The surface that the binder covers on its target, a DUF4890 domain-containing protein from Altibacter, is mostly helical and rich in lysine and arginine, with methionines and leucines among them. All structures and binding outcomes described here come from computation, not measurement.

Target sequence: MTLIAQTPDVDKKEMRKEMKQKMKDLTPEQAADLETKKLTLALDLSEAQQKEVKVLALEKAKKRKERSSGRQDRAEMTATEMYERKAKMMEERIEHKLKMKKILTEAQYEKWEKMSLTKRRGMKKHPQNRGNSKNK

Starting binder, a 92-residue minibinder: DKDYEKVEKLLEKVLDILFDIYVDVIEAIEKAGPPEAKKIVNNAIKDLETMENEVIRKIKKEGGDDDDADDAVDKVEDAFNFFESELLELLN

Here is the predicted structure of the unmutated complex.
Amino acid sequence: MTLIAQTPDVDKKEMRKEMKQKMKDLTPEQAADLETKKLTLALDLSEAQQKEVKVLALEKAKKRKERSSGRQDRAEMTATEMYERKAKMMEERIEHKLKMKKILTEAQYEKWEKMSLTKRRGMKKHPQNRGNSKNK
Amino acid sequence: DKDYEKVEKLLEKVLDILFDIYVDVIEAIEKAGPPEAKKIVNNAIKDLETMENEVIRKIKKEGGDDDDADDAVDKVEDAFNFFESELLELLN
Repeated sequence: MTLIAQTPDVDKKEMRKEMKQKMKDLTPEQAADLETKKLTLALDLSEAQQKEVKVLALEKAKKRKERSSGRQDRAEMTATEMYERKAKMMEERIEHKLKMKKILTEAQYEKWEKMSLTKRRGMKKHPQNRGNSKNK
Repeated sequence: DKDYEKVEKLLEKVLDILFDIYVDVIEAIEKAGPPEAKKIVNNAIKDLETMENEVIRKIKKEGGDDDDADDAVDKVEDAFNFFESELLELLN
């Protein structure tokens, strides 16, 4: 080992900038590939499941990129247009969830939901234990 | 839109932290030597997964069901997936 030199602070600053830009410039295809590999490891996806999951991950990544391209236009949207955008995003999430449910086994799907923290959004705000104690 | 600016600031902070961890892992492997690299990388990935859950939890707590919060979660997941892949590449 002829040289054990750390990158100077200036070079680390440029590495940081380049690496952050590389992450931000991930194509939808690259983002989908990385997501699919993570899910394969976490859920033990079969090869057939990997192909189907990658298609869905790619669709999601493409739609996300389309939304990012229009962000400056949001300030000029009417209330109706903002509602339609929100409705479309919710429809896309529902469709994605339903397609994942068809691809994954029940056990894989439950793990997938836990990973996404979707269960926390489904928690009730009024606990059901002890019945209706507030009827007093 | 202040919710958009808040999300972008959080993402930038997350990326800075992830890069610092990536550099710390490189330096730890250099100090400990190649036989320790797999253990060092695997431990870092476990730490990243814990951090990812905490960041996502914070985004959802502050943004709730806001569509910008959902997009922020997806971007954070992409960032962590990217850096985990880069950490694994250190073993090649």

Each mutant alters the binder and is compared with the reference, the best design up to that point.

## Mutant 1: positions 16 and 71

When Asp16Trp+Asp71Trp is modelled, the complex is destabilized. Binder Asp16, in helix 1, forms salt bridges with target Arg16 and Lys20, whereas tryptophan only rests against that arginine. In helix 3, position 71 trades a salt bridge with target Arg67 for packing on target Arg74. The binder shifts, and the new packing apparently cannot repay the lost charge pairs.

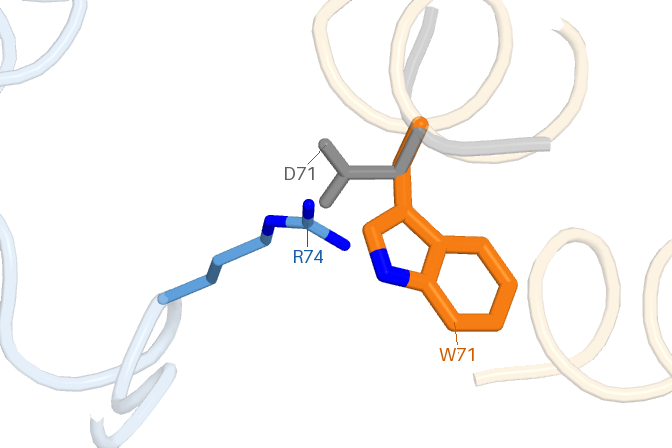
Asp71Trp beside target Arg74, with the old binder laid onto the new pose, the old side chain gray, the new one orange and the target blue. Throughout, dashed lines are the polar contacts of just the one model drawn; a bond that most other predictions lack is treated as absent in the text.

## Mutant 2: positions 4, 57 and 81

If Tyr4Glu+Arg57Phe+Asn81Glu is engineered into the binder, the target is predicted to find it a far looser partner. In the reference, binder Tyr4 lies against target Arg71, binder Asn81 hydrogen-bonds to target Lys38, and binder Arg57 has no lasting contact. The mutant cannot be placed reliably, so contacts offer no explanation.

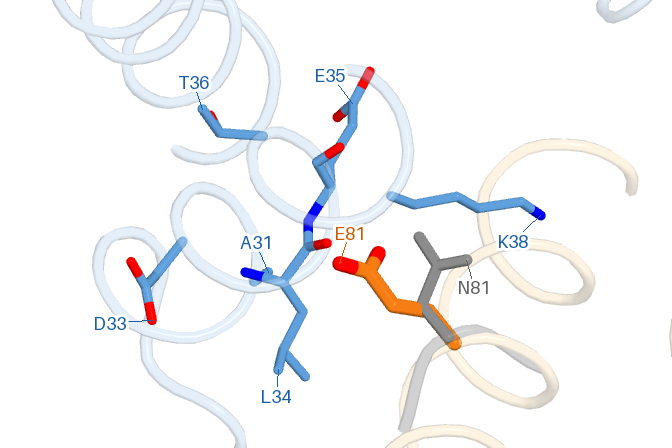
Asn81Glu near target Leu34, Glu35 and Lys38, with the mutant laid onto the earlier design's pose.

## Mutant 3: positions 19 and 71

Against the reference, Phe19Gln+Asp71Trp loses heavily on predicted affinity. The ring of binder Phe19, in helix 1, covers target Met15, Arg16 and Met19, of which glutamine retains only Met19. Binder Trp71 again gives up target Arg67 for Arg74, and the pose moves. A smaller, polar side chain probably suits the methionine patch poorly.

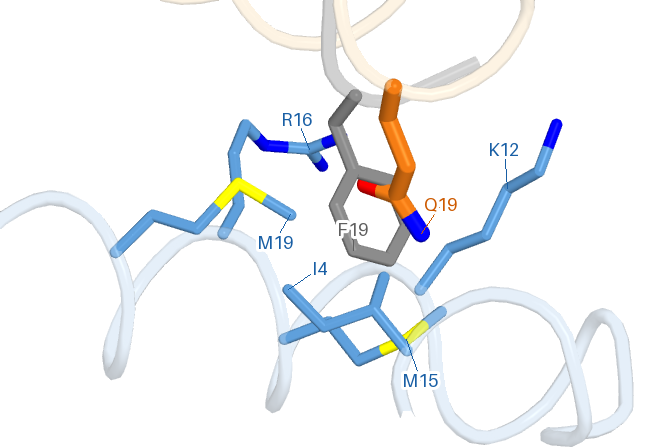
Phe19Gln among target Met15, Arg16 and Met19.

## Mutant 4: positions 19, 53 and 83

Modelling Phe19His+Asn53Tyr+Phe83Asp greatly destabilizes the complex. Both binder phenylalanines originally touch target Met19, while binder Asn53 has no regular partner. No dependable pose emerges, but putting polar and charged groups against a methionine plausibly weakens the hydrophobic centre of the interface.

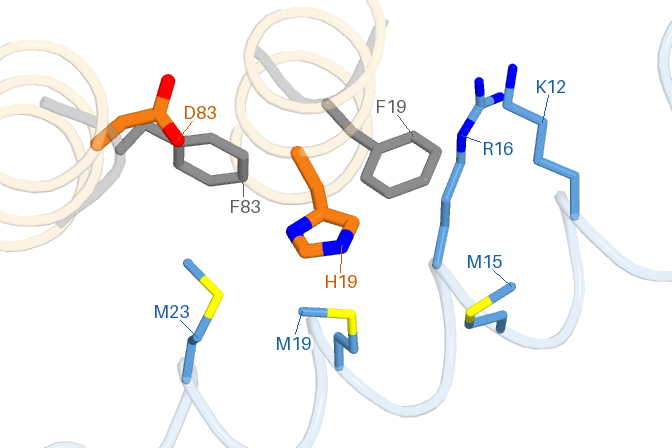
Phe19His+Phe83Asp near target Met15, Met19 and Met23.

## Mutant 5: positions 26, 60 and 70

With Ile26Ala+Lys60Gln+Asp70Glu, the binder is predicted to be a tighter partner. Position 26 makes no persistent contact before or after. Binder Gln60, in helix 2, now grazes target Arg121 and Gly122, and Glu70, in helix 3, preserves the salt bridge to target Arg93. Elsewhere, binder Asp74 replaces Asp71 as the partner of target Arg67, and binder Glu84 pairs with target Lys38. Removing a lysine near a basic surface may help, although no mutation is isolated. All three are carried forward in the new reference.

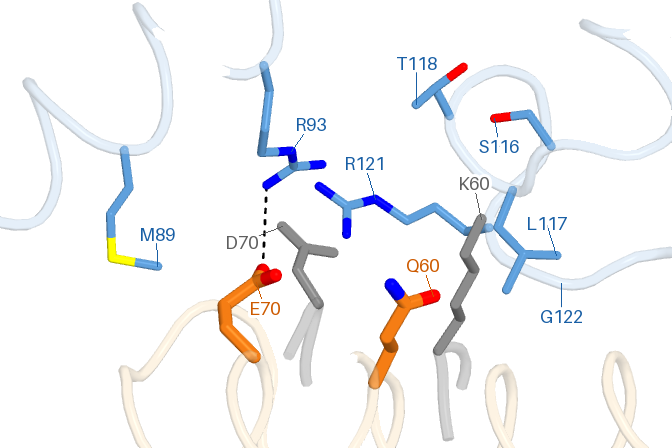
Lys60Gln+Asp70Glu with target Met89, Arg93, Arg121 and Gly122.

## Mutant 6: positions 53 and 88

Asn53Met+Leu88Val falls behind this reference on predicted affinity. Methionine gives binder helix 2 a new contact with target Thr118, while the shorter valine in helix 3 loses leucine's faint touch on target Leu41. These small changes do not clearly explain the decline.

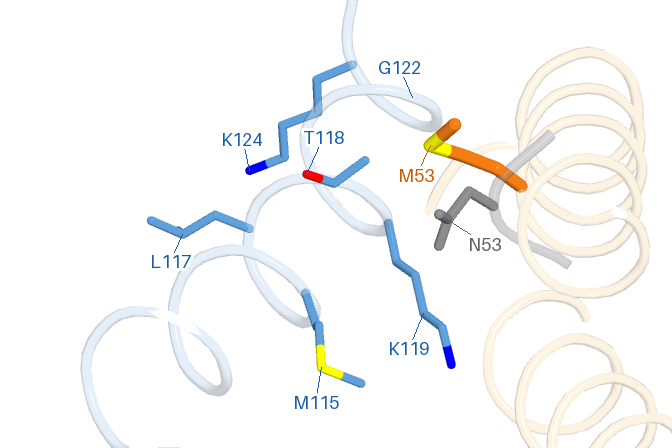
Asn53Met beside target Thr118 and Lys119.

## Mutant 7: positions 57 and 81

When Arg57Ser+Asn81Gln is modelled, the complex is strongly destabilized. Binder Ser57 hydrogen-bonds to target Arg121, which the arginine only brushes. Binder Gln81 leaves target Lys38, bonding instead to the backbone of target Ala31 and lying against Leu34 and Glu35. Binder Glu52 also loses Lys38, so the new hydrogen bonds may come at the expense of better-placed contacts.

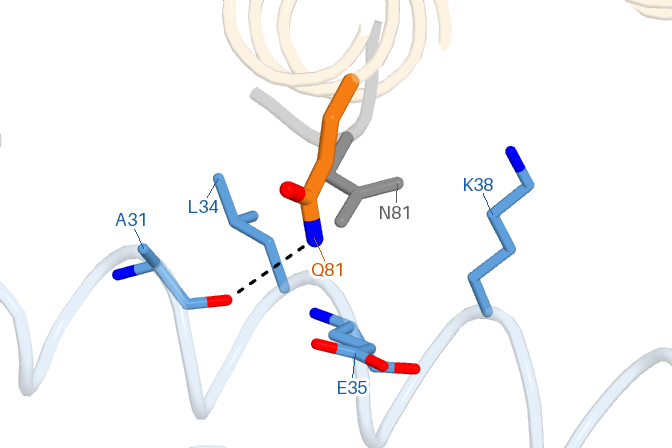
Asn81Gln among target Ala31, Leu34, Glu35 and Lys38.

## Mutant 8: positions 16 and 78

The target is expected to hold a binder carrying Asp16Tyr+Asp78Asn much more loosely. Tyrosine keeps none of the aspartate's bonds to target Arg16 and Lys20. In helix 3, neutral Asn78 only skims target Arg64, formerly a salt-bridge partner. Removing both carboxylates from such a positive surface is the likely cost.

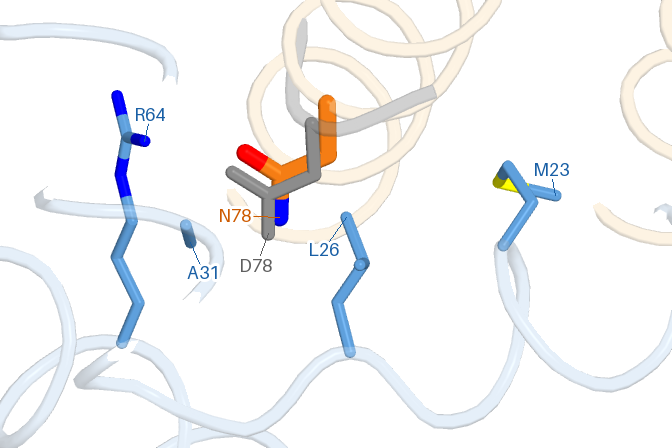
Asp78Asn near target Leu26, Ala31 and Arg64.

## Mutant 9: positions 11, 12 and 82

Against the reference, Leu11Ile+Glu12Lys+Phe82Tyr loses on predicted affinity. Position 11 gives up a marginal contact with target Met23. The charge reversal at position 12 breaks salt bridges with target Lys20 and Lys24. Binder Tyr82 keeps the phenylalanine's contacts with target Lys22 and Met23 but loses Leu26 and Leu34, perhaps because its hydroxyl fits badly among leucines.

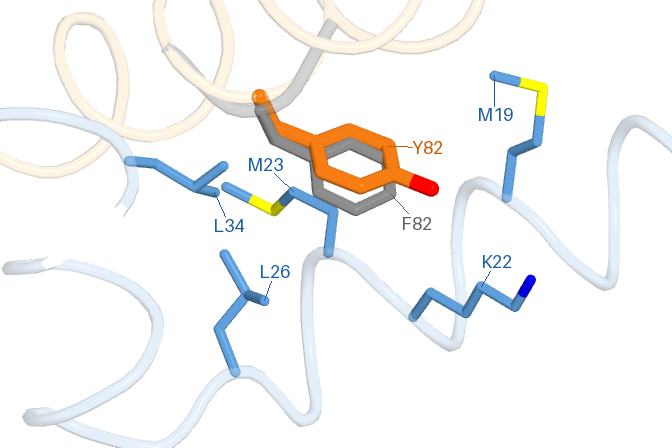
Phe82Tyr among target Lys22, Met23, Leu26 and Leu34.

## Mutant 10: positions 12 and 82

Once Glu12Phe+Phe82Thr is modelled, the complex is much less stable. No trustworthy pose is found. Presumably phenylalanine cannot replace the glutamate's pairing with target Lys20 and Lys24, and threonine is too small to fill the hollow between target Met23, Leu26 and Leu34.

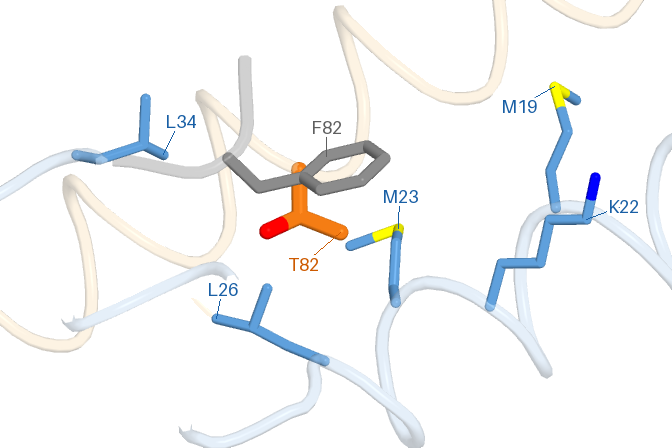
Phe82Thr near target Met23, Leu26 and Leu34.

## Mutant 11: positions 67 and 74

If Asp67Pro+Asp74Gly is introduced, the target is predicted to find the binder a far tighter partner. Binder Asp67, near the start of helix 3, touches target Arg74 and pairs with Arg85; proline instead nestles against target Arg85, Lys86 and Met89. Glycine surrenders the salt bridge with target Arg67 and only grazes Arg64. Neighbours take over, with binder Asp68 pairing with target Arg85 and binder Asp71 settling against target Arg64 and Arg67.

Proline is well tolerated in a helix's first turn and offers a nonpolar ring, while glycine may allow a closer approach. Their shares cannot be separated, and both enter the reference.

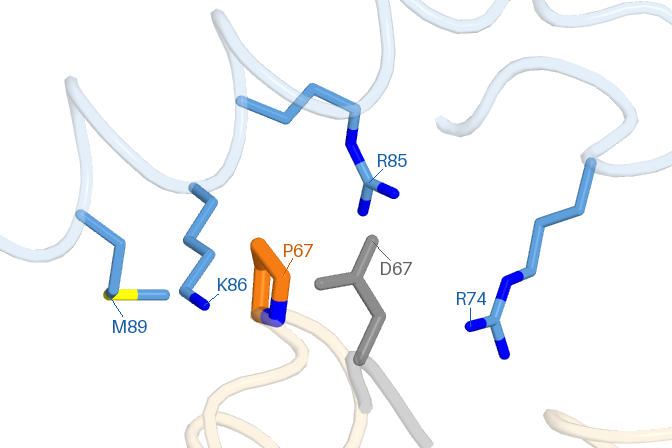
Asp67Pro with target Arg74, Arg85, Lys86 and Met89.

## Mutant 12: positions 19 and 81

Phe19Gln+Asn81Met trails the new reference badly on predicted affinity. Binder Gln19 abandons target Met15 and Met19 and bonds to the backbone of target Lys20, while binder Asp16 loses its bonds to target Arg16. Binder Met81 touches target Glu35 and Lys38 but lacks asparagine's hydrogen bond. Again, the methionines seem to need a large nonpolar partner.

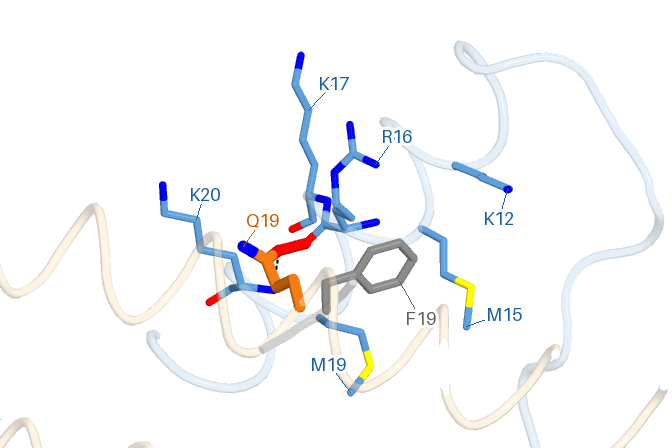
Phe19Gln among target Met15, Arg16, Met19 and Lys20.

## Mutant 13: positions 23 and 79

When Val23Ile+Ala79Ile is modelled, the complex is destabilized. Binder position 23 moves from target Ile4 to Lys12 and Met15. Binder Ile79 meets target Met23 as alanine does, but nearby binder Phe82 loses target Leu26. The added bulk may disturb an already close fit.

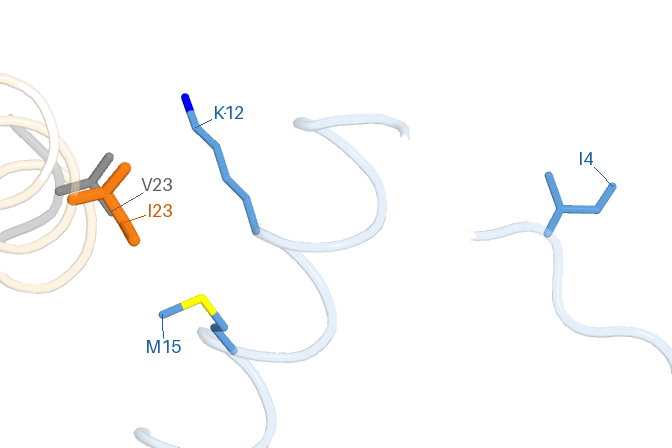
Val23Ile near target Ile4, Lys12 and Met15.

## Mutant 14: positions 52 and 78

A binder carrying Glu52Gln+Asp78Glu is predicted to be an essentially unchanged partner. Glutamine in helix 2 reduces the salt bridges with target Lys38 and Lys119 to glancing contacts. Binder Glu78 keeps the bridge to target Arg64 and adds packing on that arginine and on Ala31. Either both mutations are tolerated or their effects cancel, and neither is kept.

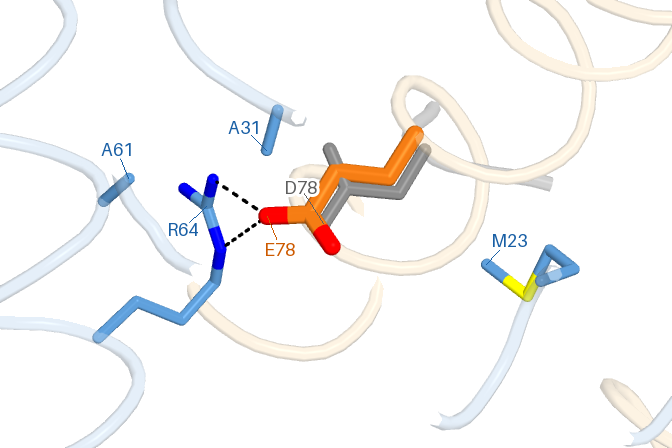
Asp78Glu beside target Ala31 and Arg64.

## Mutant 15: positions 53, 82 and 83

Against the reference, Asn53His+Phe82Lys+Phe83Arg loses by a wide margin on predicted affinity. Binder His53 keeps target Lys119 but loses Thr118. Binder Lys82 still reaches target Met23, Leu26 and Leu34, and binder Arg83 turns to Met23, yet neither retains the phenylalanines' contact with target Met19. Positive charges are probably unwelcome in a hydrophobic patch bordered by lysines.

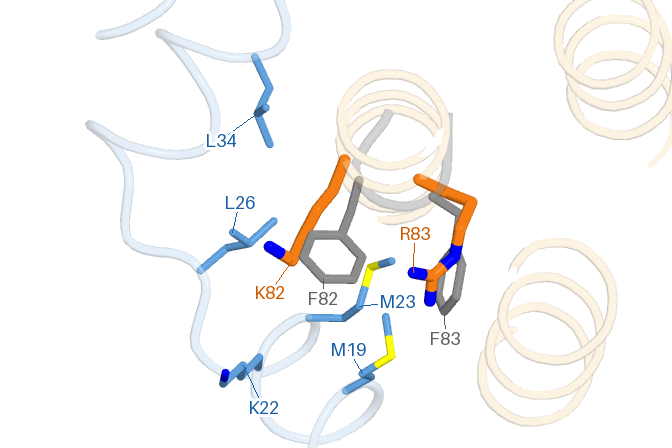
Phe82Lys+Phe83Arg among target Met19, Lys22, Met23, Leu26 and Leu34.

## Mutant 16: positions 15, 52 and 81

Modelling Leu15Phe+Glu52Asp+Asn81Asp yields a less stable complex. Binder Asp52 preserves the salt bridges to target Lys38 and Lys119, and binder Asp81 turns a hydrogen bond with that Lys38 into a salt bridge. Binder Phe15 gains target Arg16 and Met19 but loses Lys24, while adjacent binder Asp16 loses its pairing with target Lys20. The larger ring may crowd its neighbour, though this is not isolated.

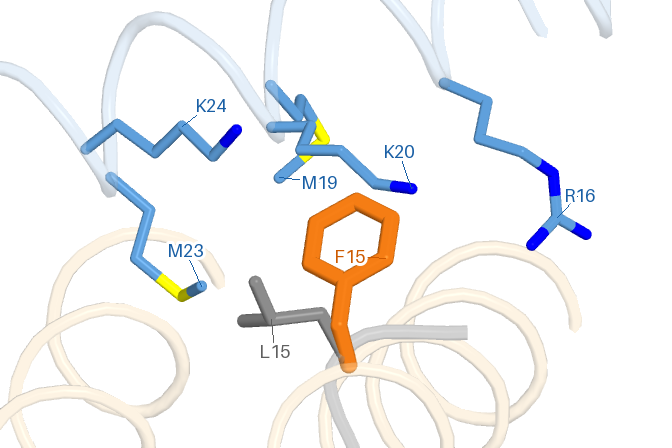
Leu15Phe among target Arg16, Met19, Lys20, Met23 and Lys24.

## Mutant 17: positions 52 and 65

With Glu52Phe+Asp65Asn, the binder is expected to be a much looser partner. Binder Phe52 leaves target Lys38 and Lys119 and merely brushes Met115. In the loop before helix 3, Asn65 loses the salt bridge with target Lys86, and binder Glu77 comes close to the like-charged target Glu35. Since the Glu52Gln mutant holds level, the aromatic bulk or the lost loop charge may matter more than neutralizing position 52.

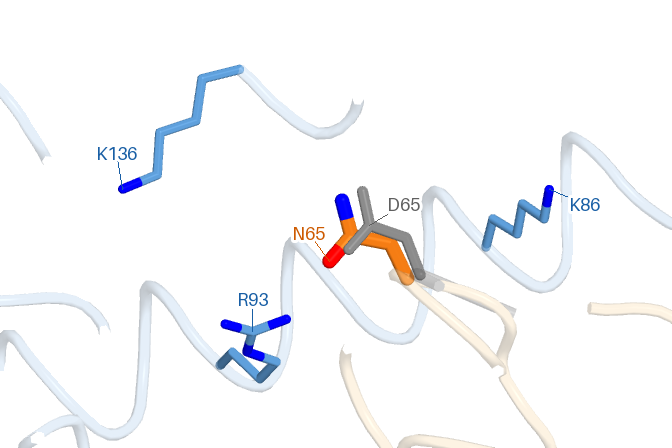
Asp65Asn near target Lys86, Arg93 and Lys136.

## The resulting design

The best design is mutant 11, which carries Ile26Ala+Lys60Gln+Asp67Pro+Asp70Glu+Asp74Gly relative to the start. It is predicted to bind far better than the starting binder, and its interface is modelled with confidence.

Final sequence: DKDYEKVEKLLEKVLDILFDIYVDVAEAIEKAGPPEAKKIVNNAIKDLETMENEVIRKIQKEGGDDPDAEDAVGKVEDAFNFFESELLELLN

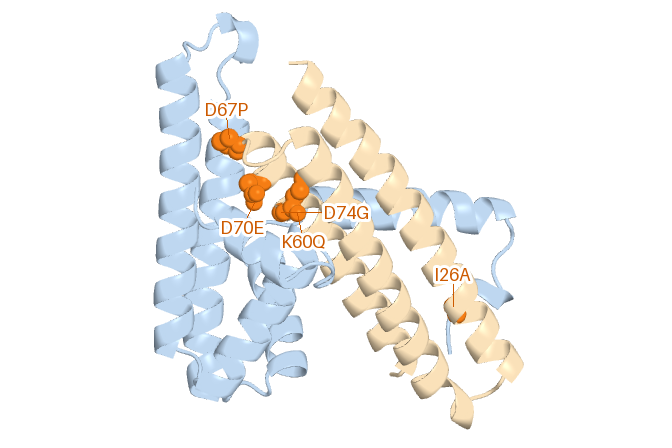
The final complex, with the target pale blue, the binder pale orange and side chains that differ from the start as orange spheres.

The predictions favor a hydrophobic centre surrounded by acidic side chains, although every mutant combines mutations, so preferences at single positions are inferred. Binder Phe19, Phe82 and Phe83 cover target Met15, Met19, Met23, Leu26 and Leu34, and mutants with polar or charged replacements there consistently fare worse. Beside them, binder Leu15, Val23 and Ala79 appear best left at their present size.

Around this centre, the predictions favor carboxylates at binder positions 12 and 16 for target Arg16, Lys20 and Lys24, at 65 for target Lys86, and at 78 for target Arg64. Asparagine is preferred at binder position 81, facing target Lys38. Not every acid is needed, since the largest gain comes with proline at 67 and glycine at 74 while nearby aspartates engage the target's arginines. What the predictions disfavor is added positive charge, aromatic rings in place of salt bridges, and extra bulk where the surfaces already meet.